How does a binder grip a helical surface crowded with both kinds of charge? This site on cytochrome c from Sulfurospirillum mixes basic and acidic side chains with tyrosines and an isoleucine, so a partner must find nonpolar contact without stranding polar groups away from water.

Target sequence: MKRFQITMILASLSLVYSLNAAEEIEKINAVVMLNMENGLANIQKGFLYNNMKLVQDGIEQVEKENSTYDNRNAIKAFLPEGKKQMENLAFISSKRIDNAAKEMKYYLSVQQPRKAFSAFSDIVNACTDCHTLVRGW

Starting nanobody (VHH): EVQLLESGGGEVQPGGSLRLSCAASGFDIWVYIMSWYRQAPGKQREWVSHISVGGQTDYAESVKGRFTISRDNAKNTLYLQMSSLRAEDTAVYYCARNGGGDPELVDVWGQGTLVTVKP

In silico complex, binder last:
């Protein structure tokens, strides 16, 4: 009786710790994705209203949030349990986002905003490529 | 270790065609801006073409309509298809990786492959 109760309690505690860790990772990823969305919206708004400071602020926000995915171990932690094997593809998408954001900053610095906007489209495409793989659409 | 290895150079008659290849190792080419440069004897190295992270291409005016940059992400290989070659296209051609999102900043060079267009 006592051995069985201790085993059931330990199994329950292990399950609770696993659920809490998974729940916390989902909260972190949700906040990162929300802040990423805000950064992307500010870039688009900045272009539409000719507000280059807002474009720059949005780029920096995208870069900051994307740094959450800066290595394969970090990416693997955030992938859905059934999609952990896609870590390499998700990492490639994160690197594409980072380099396209740097390309945007370069083209803004040489006063070529049309080319900066093309690089913004590349960021959105990289987001979509990863989401298509992870979500199956 | 990051490396770029060009191949496909050689001699060709005016009006002829060549395809240059650049096998990349140590990184994924579709993550970076990738470029071709060339250096004619006694001249400075000059930009020929690049392909952006998103696959958008751009060309030097002297090669537009004759050269096509492309990539095969599965083979991790960059290409330059050269057509309607002229004597002034004679040069050592270099594959390059651009760093920091800057299409003018090269952080990795290949060894080069010689293209000779006989007059």
């Amino acid at each position: 009786m006592k051995r069985f109760q201790i085993t059931m309690i330990l199994a329950s505690l292990s399950l609770v710790y696993s659920l809490n860790a998974a729940e916390e990772i989902e909260k972190i990823n949700a906040v990162v994705m929300l802040n990423m969305e805000n950064g992307l919206a500010n870039i688009q708004k900045g272009f539409l209203y000719n507000n280059m400071k807002l474009v720059q602020d949005g780029i920096e926000q995208v870069e900051k949030e994307n740094s959450t995915y800066d290595n394969r171990n970090a990416i693997k932690a955030f992938l859905p349990e059934g999609k952990k094997q896609m870590e390499n593809l998700a990492f490639i998408s994160s690197k594409r986002i980072d380099n396209a954001a740097k390309e945007m900053k370069y083209y803004l610095s040489v006063q070529q905003p049309r080319k900066a906007f093309s690089a913004f489209s590349d960021i959105v495409n990289a987001c979509t490529d990863c989401h298509t793989l992870v979500r199956g659409w | 270790e990051v490396q770029l290895l060009e191949s496909g150079g050689g001699e060709v008659q005016p009006g002829g065609s060549l395809r240059l290849s650049c096998a990349a190792s140590g990184f994924d080419i579709w993550v970076y801006i990738m470029s071709w440069y060339r250096q004619a004897p006694g001249k400075q190295r000059e930009w020929v073409s690049h392909i952006s992270v998103g696959g958008q291409t751009d060309y030097a005016e002297s090669v537009k309509g004759r050269f096509t940059i492309s990539r095969d992400n599965a083979k991790n290989t960059l290409y330059l298809q050269m057509s309607s070659l002229r004597a002034e296209d004679t040069a050592v051609y270099y594959c390059a990786r651009n760093g920091g999102g800057d299409p003018e900043l090269v952080d990795v060079w290949g060894q080069g492959t010689l293209v000779t267009v006989k007059p």

All structures and binding outcomes here are computed rather than measured. Numbering runs sequentially along each chain, not by an antibody scheme. Each trial is compared with the baseline, the best design so far.

## Trial 1: E104N

Q: If we introduce E104N in the binder's CDR3 loop, should we expect an improvement?

A: No, expect no meaningful change. Glutamate and asparagine both hydrogen-bond to target Y106, suggesting that this contact needs no negative charge. The baseline keeps E104.

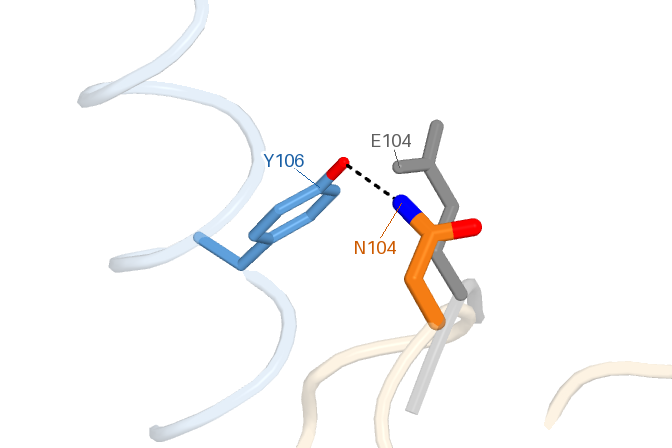
E104N beside target Y106, with the old side chain gray, the new one orange and target residues blue. In every panel, a dashed line is a polar contact in that particular model; only those that persist from model to model count as bonds in the text.

## Trial 2: H50V

Q: Would H50V in CDR2 strengthen the binder's grip?

A: No, the predicted grip weakens. Histidine only grazes target Y107, yet the valine variant cannot be placed confidently on the target. So faint a contact does not explain the decline. H50 stays.

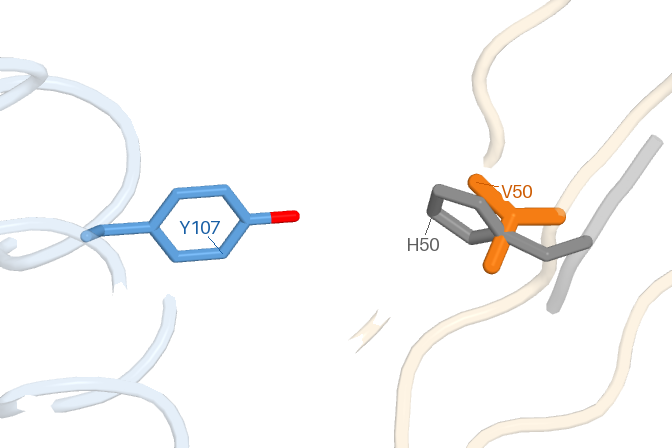
H50V beside target Y107.

## Trial 3: E104R

Q: How does binding shift, if at all, with E104R in CDR3?

A: Predicted binding holds steady. Arginine rests against target Y106 in place of the hydrogen bond, and binder Q56 gains contact with target S118. Acidic, neutral and basic residues fare alike here, so charge seems unimportant. E104 stays.

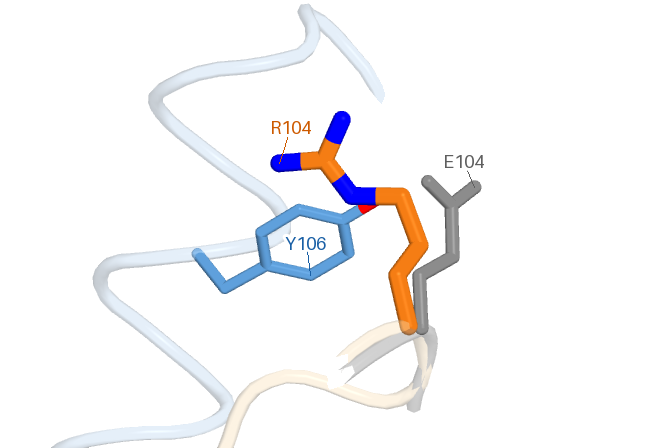
E104R beside target Y106.

## Trial 4: D102N

Q: Does the D102N variant, altered in CDR3, lose affinity?

A: No, it gains predicted affinity and becomes the baseline. Both side chains lie against target Y106. Asparagine has nearly aspartate's shape without its charge, so it may cost less to shield from water beside the aromatic ring.

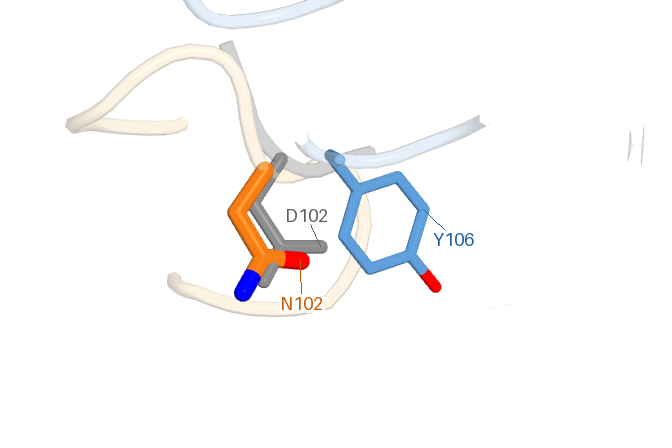
D102N beside target Y106.

## Trial 5: D28V+V31T

Q: Should we expect a better binder if we introduce D28V+V31T in CDR1?

A: No, expect much the same binding. Binder position 28 still meets target I92. T31, shaped like valine, retains contact with target I92, K95 and R96 and the backbone hydrogen bond to N99. Binder Y32 gains packing against target K95, while binder E104 loses its packing against target Y106. Neither change is kept.

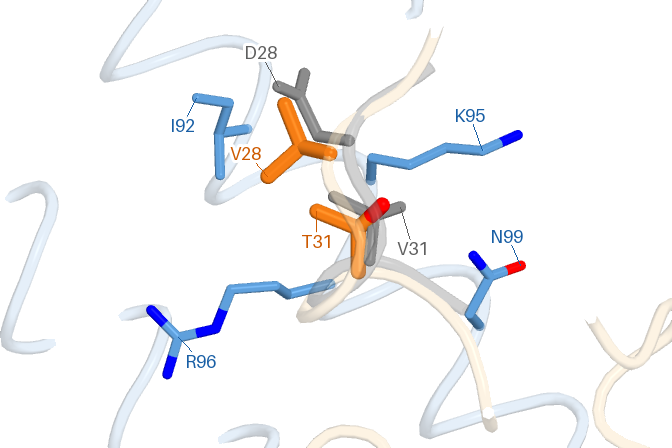
D28V+V31T with target I92, K95, R96 and N99.

## Trial 6: V31L+S52N

Q: Would V31L+S52N, spanning CDR1 and CDR2, tighten the grip?

A: No, the modelled grip loosens, and no reliable bound structure emerges. In the baseline, V31 nestles against target I92, K95 and R96, while binder S52 skims target E103 and D122. Both replacements are larger and may crowd the interface, though neither is tested alone. Both are dropped.

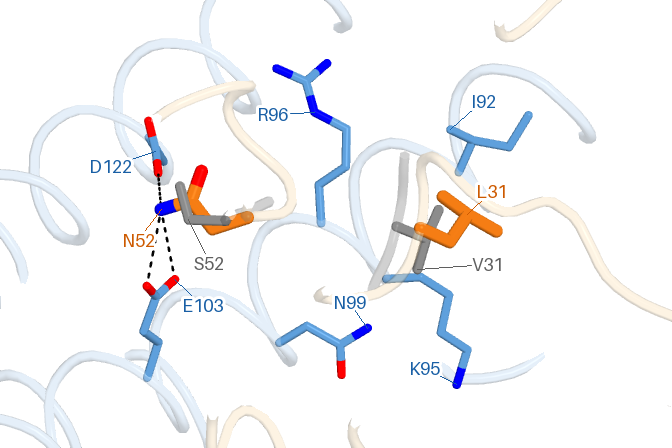
V31L+S52N with target I92, K95, R96, N99, E103 and D122.

## Trial 7: Y32W+G54S

Q: Which way, if any, does binding move with Y32W+G54S in CDR1 and CDR2?

A: Predicted binding shifts downward. Binder Y32 brushes target N99, and the backbone of binder G54 hydrogen-bonds to target D122; the variant's contacts are uncertain. Serine might disturb a turn that suits glycine, or tryptophan might be too bulky. The baseline stands.

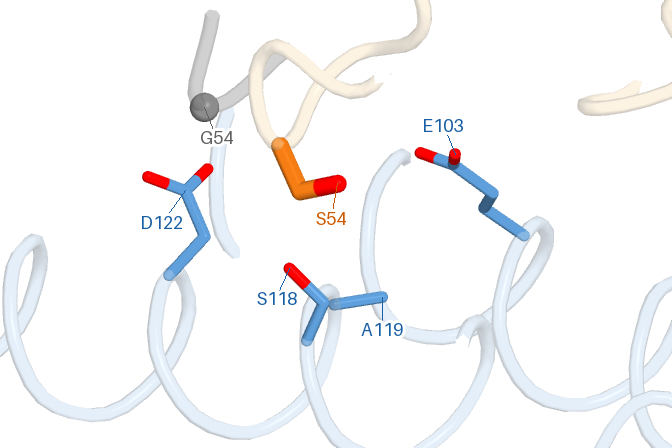
G54S with target E103, S118, A119 and D122.

## Trial 8: I33L+D58S

Q: Does I33L+D58S, in CDR1 and CDR2, cost the binder affinity?

A: Yes, predicted affinity falls. Binder I33 sits against target E103, and binder D58 forms a salt bridge with target K115. Leucine branches differently and serine carries no charge, but with two changes and no trustworthy pose, the cause is unresolved. Neither is kept.

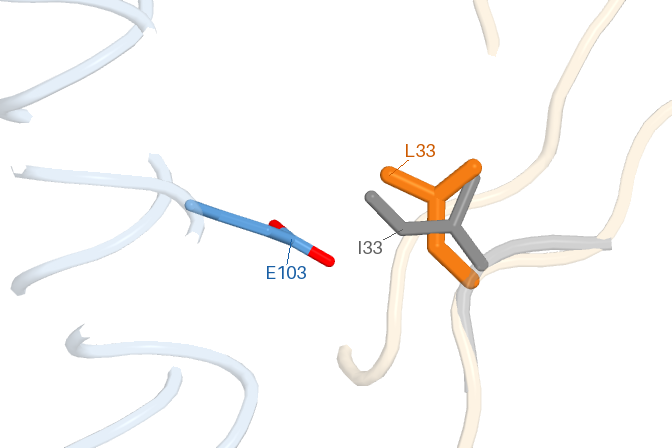
I33L beside target E103.

## Trial 9: D28E+W30I

Q: If we introduce D28E+W30I in CDR1, should the binder improve?

A: Yes, improvement is expected, and both changes enter the baseline. E28 preserves the contact with target I92. Tryptophan at binder position 30 spans target I92 and R96, whereas isoleucine meets only R96. The compact side chain may fit more comfortably, although this pair alone cannot assign credit.

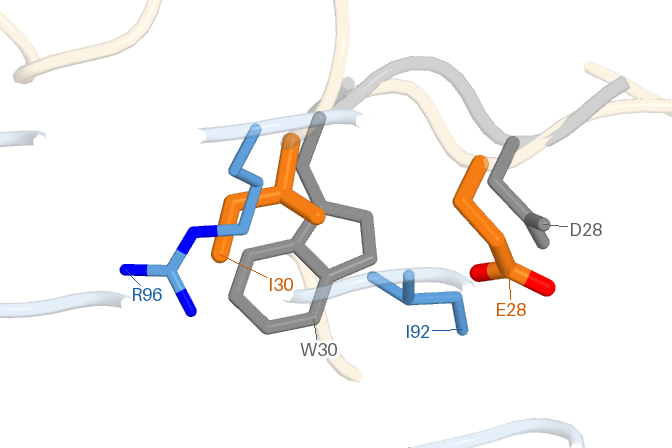
D28E+W30I with target I92 and R96.

## Trial 10: I30W

Q: Would I30W, restoring tryptophan while keeping E28, strengthen binding?

A: No, it weakens predicted binding. Tryptophan again reaches target I92 as well as R96, so touching more residues is no guarantee of a better fit. This isolates a preference for isoleucine, perhaps because the large ring is awkward to accommodate. I30 stays.

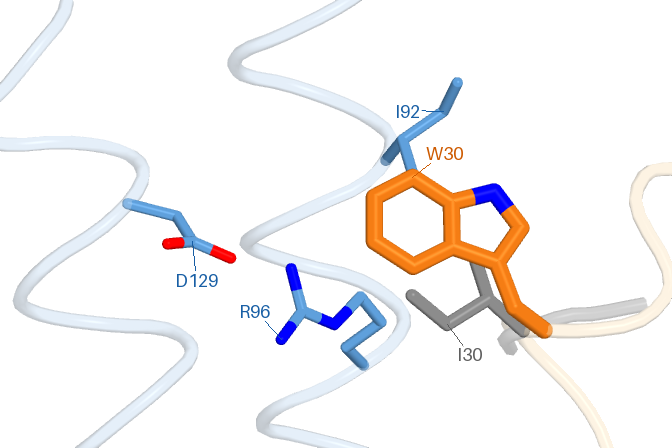
I30W with target I92, R96 and D129.

## Trial 11: D58Y

Q: Can you tell how binding shifts, if at all, with D58Y in CDR2?

A: Computed binding stays about level. The salt bridge to target K115 gives way to tyrosine packing against that lysine. One interaction may compensate for the other, or the bridge may contribute little. The baseline keeps D58.

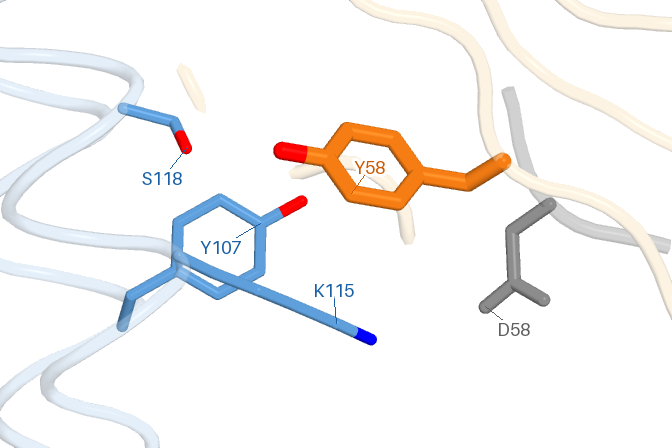
D58Y with target Y107, K115 and S118.

## Trial 12: I30R+G54K

Q: Does the I30R+G54K variant, altered in CDR1 and CDR2, lose affinity?

A: Yes, the predicted loss is large, and its placement on the target is uncertain. Arginine puts positive charge where I30 meets target R96, inviting repulsion. Lysine could in principle pair with target D122, but may instead crowd the spot where G54's backbone bonds to it. Either could be responsible, and both are dropped.

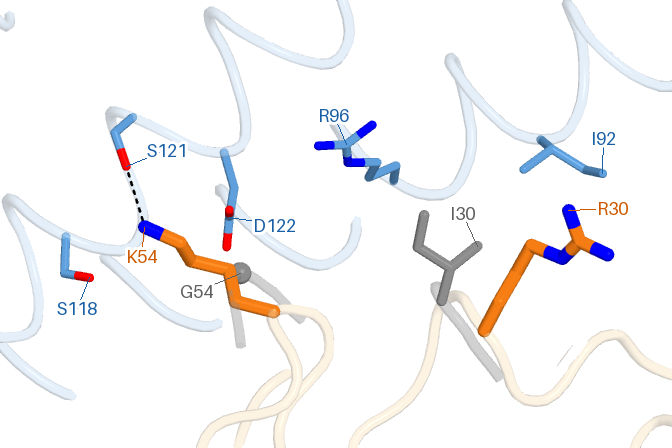
I30R+G54K with target I92, R96, S118, S121 and D122.

## Trial 13: Y32F+I33L

Q: With Y32F+I33L in CDR1, should we expect improvement?

A: No, expect little difference. F32 brushes target N99 as tyrosine does. L33 nearly loses touch with target E103, while binder V53 gains packing and a backbone hydrogen bond there, possibly compensating. Leucine is thus tolerated in this pairing, hinting that trial 8's decline involves D58S. The baseline stands.

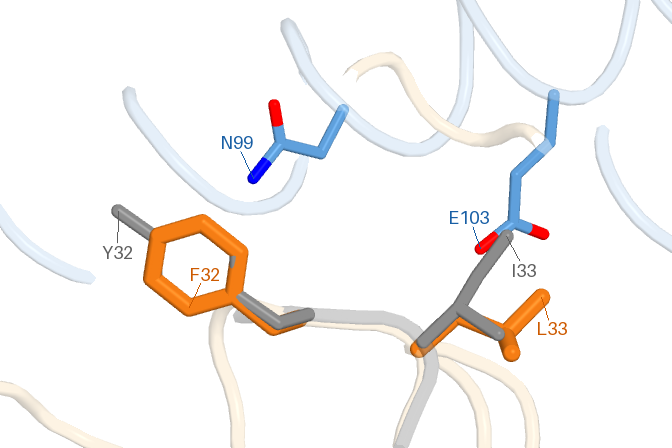
Y32F+I33L with target N99 and E103.

## Trial 14: V53Q

Q: Would V53Q in CDR2 strengthen the hold on the target?

A: Yes, it strengthens predicted binding and joins the baseline. Valine only skims target R96, N99, E103 and D122. Glutamine hydrogen-bonds to the R96 backbone and packs against R96 and D122, so its longer reach and amide tip seem to suit these polar surroundings. Binder V31 also gains packing against target N99, while binder Q56 loses it against target S118.

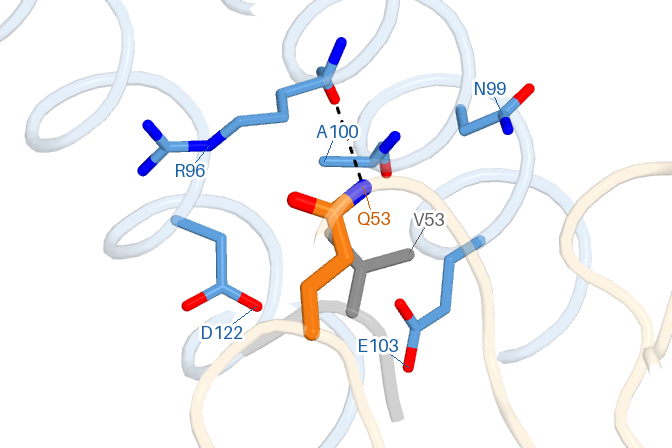
V53Q with target R96, N99, A100, E103 and D122.

## Trial 15: I30W

Q: With Q53 in place, how does binding shift, if at all, with I30W?

A: Predicted binding shifts downward. Tryptophan adds target I92 to the R96 contact, binder Q56 hydrogen-bonds to target S118, and binder E104 packs against target Y106. However, binder V31 loses its packing against target N99, suggesting that the ring alters how CDR1 sits. I30 stays.

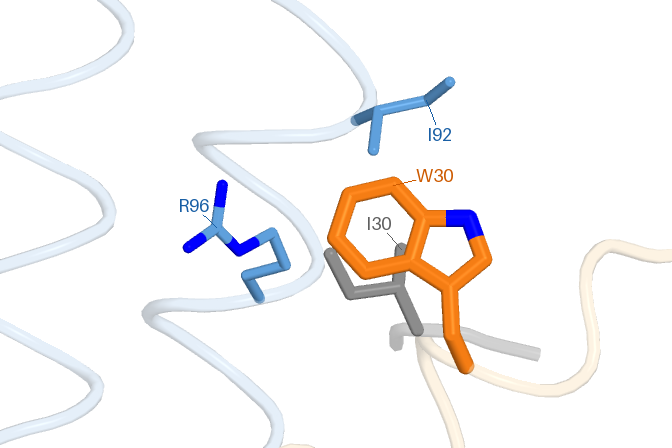
I30W with target I92 and R96.

## What the target wants

The best design carries D28E+W30I+V53Q+D102N. It is predicted to bind far better than the start, with moderate confidence in its modelled interface.

Final sequence: EVQLLESGGGEVQPGGSLRLSCAASGFEIIVYIMSWYRQAPGKQREWVSHISQGGQTDYAESVKGRFTISRDNAKNTLYLQMSSLRAEDTAVYYCARNGGGNPELVDVWGQGTLVTVKP

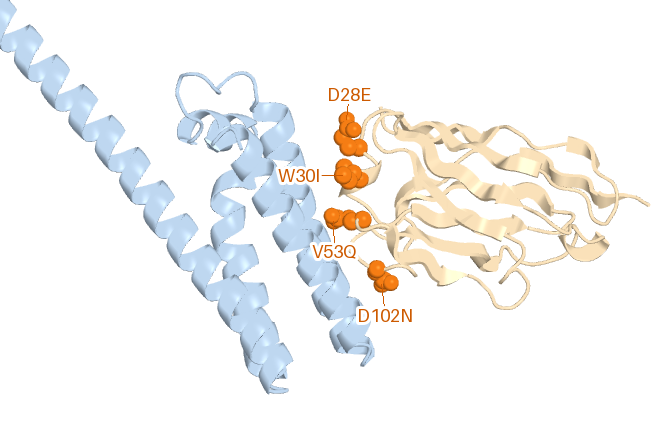
The final complex, with the target pale blue, the binder pale orange and side chains that differ from the start as orange spheres.

In the binder's CDR1, the predictions favor compact side chains: I30 against target R96, V31 against target K95 and N99, and I33 against target E103. Binder E28 covers target I92, though its own benefit is unproven. In CDR2, they favor glutamine at 53 reaching the target's R96 backbone, alongside G54 with its backbone bond to target D122. In CDR3, they favor neutral asparagine over aspartate at 102 beside target Y106, with binder P103 lying against target Y106 and Y107.

Binder position 104 tolerates either charge, and 58 accepts aspartate or tyrosine against target K115. The predictions argue against tryptophan at binder position 30 and valine at 50. On the weaker evidence of paired changes, they also discourage arginine at 30, extra bulk at 31, 32 or 52, serine at 58, and replacing G54.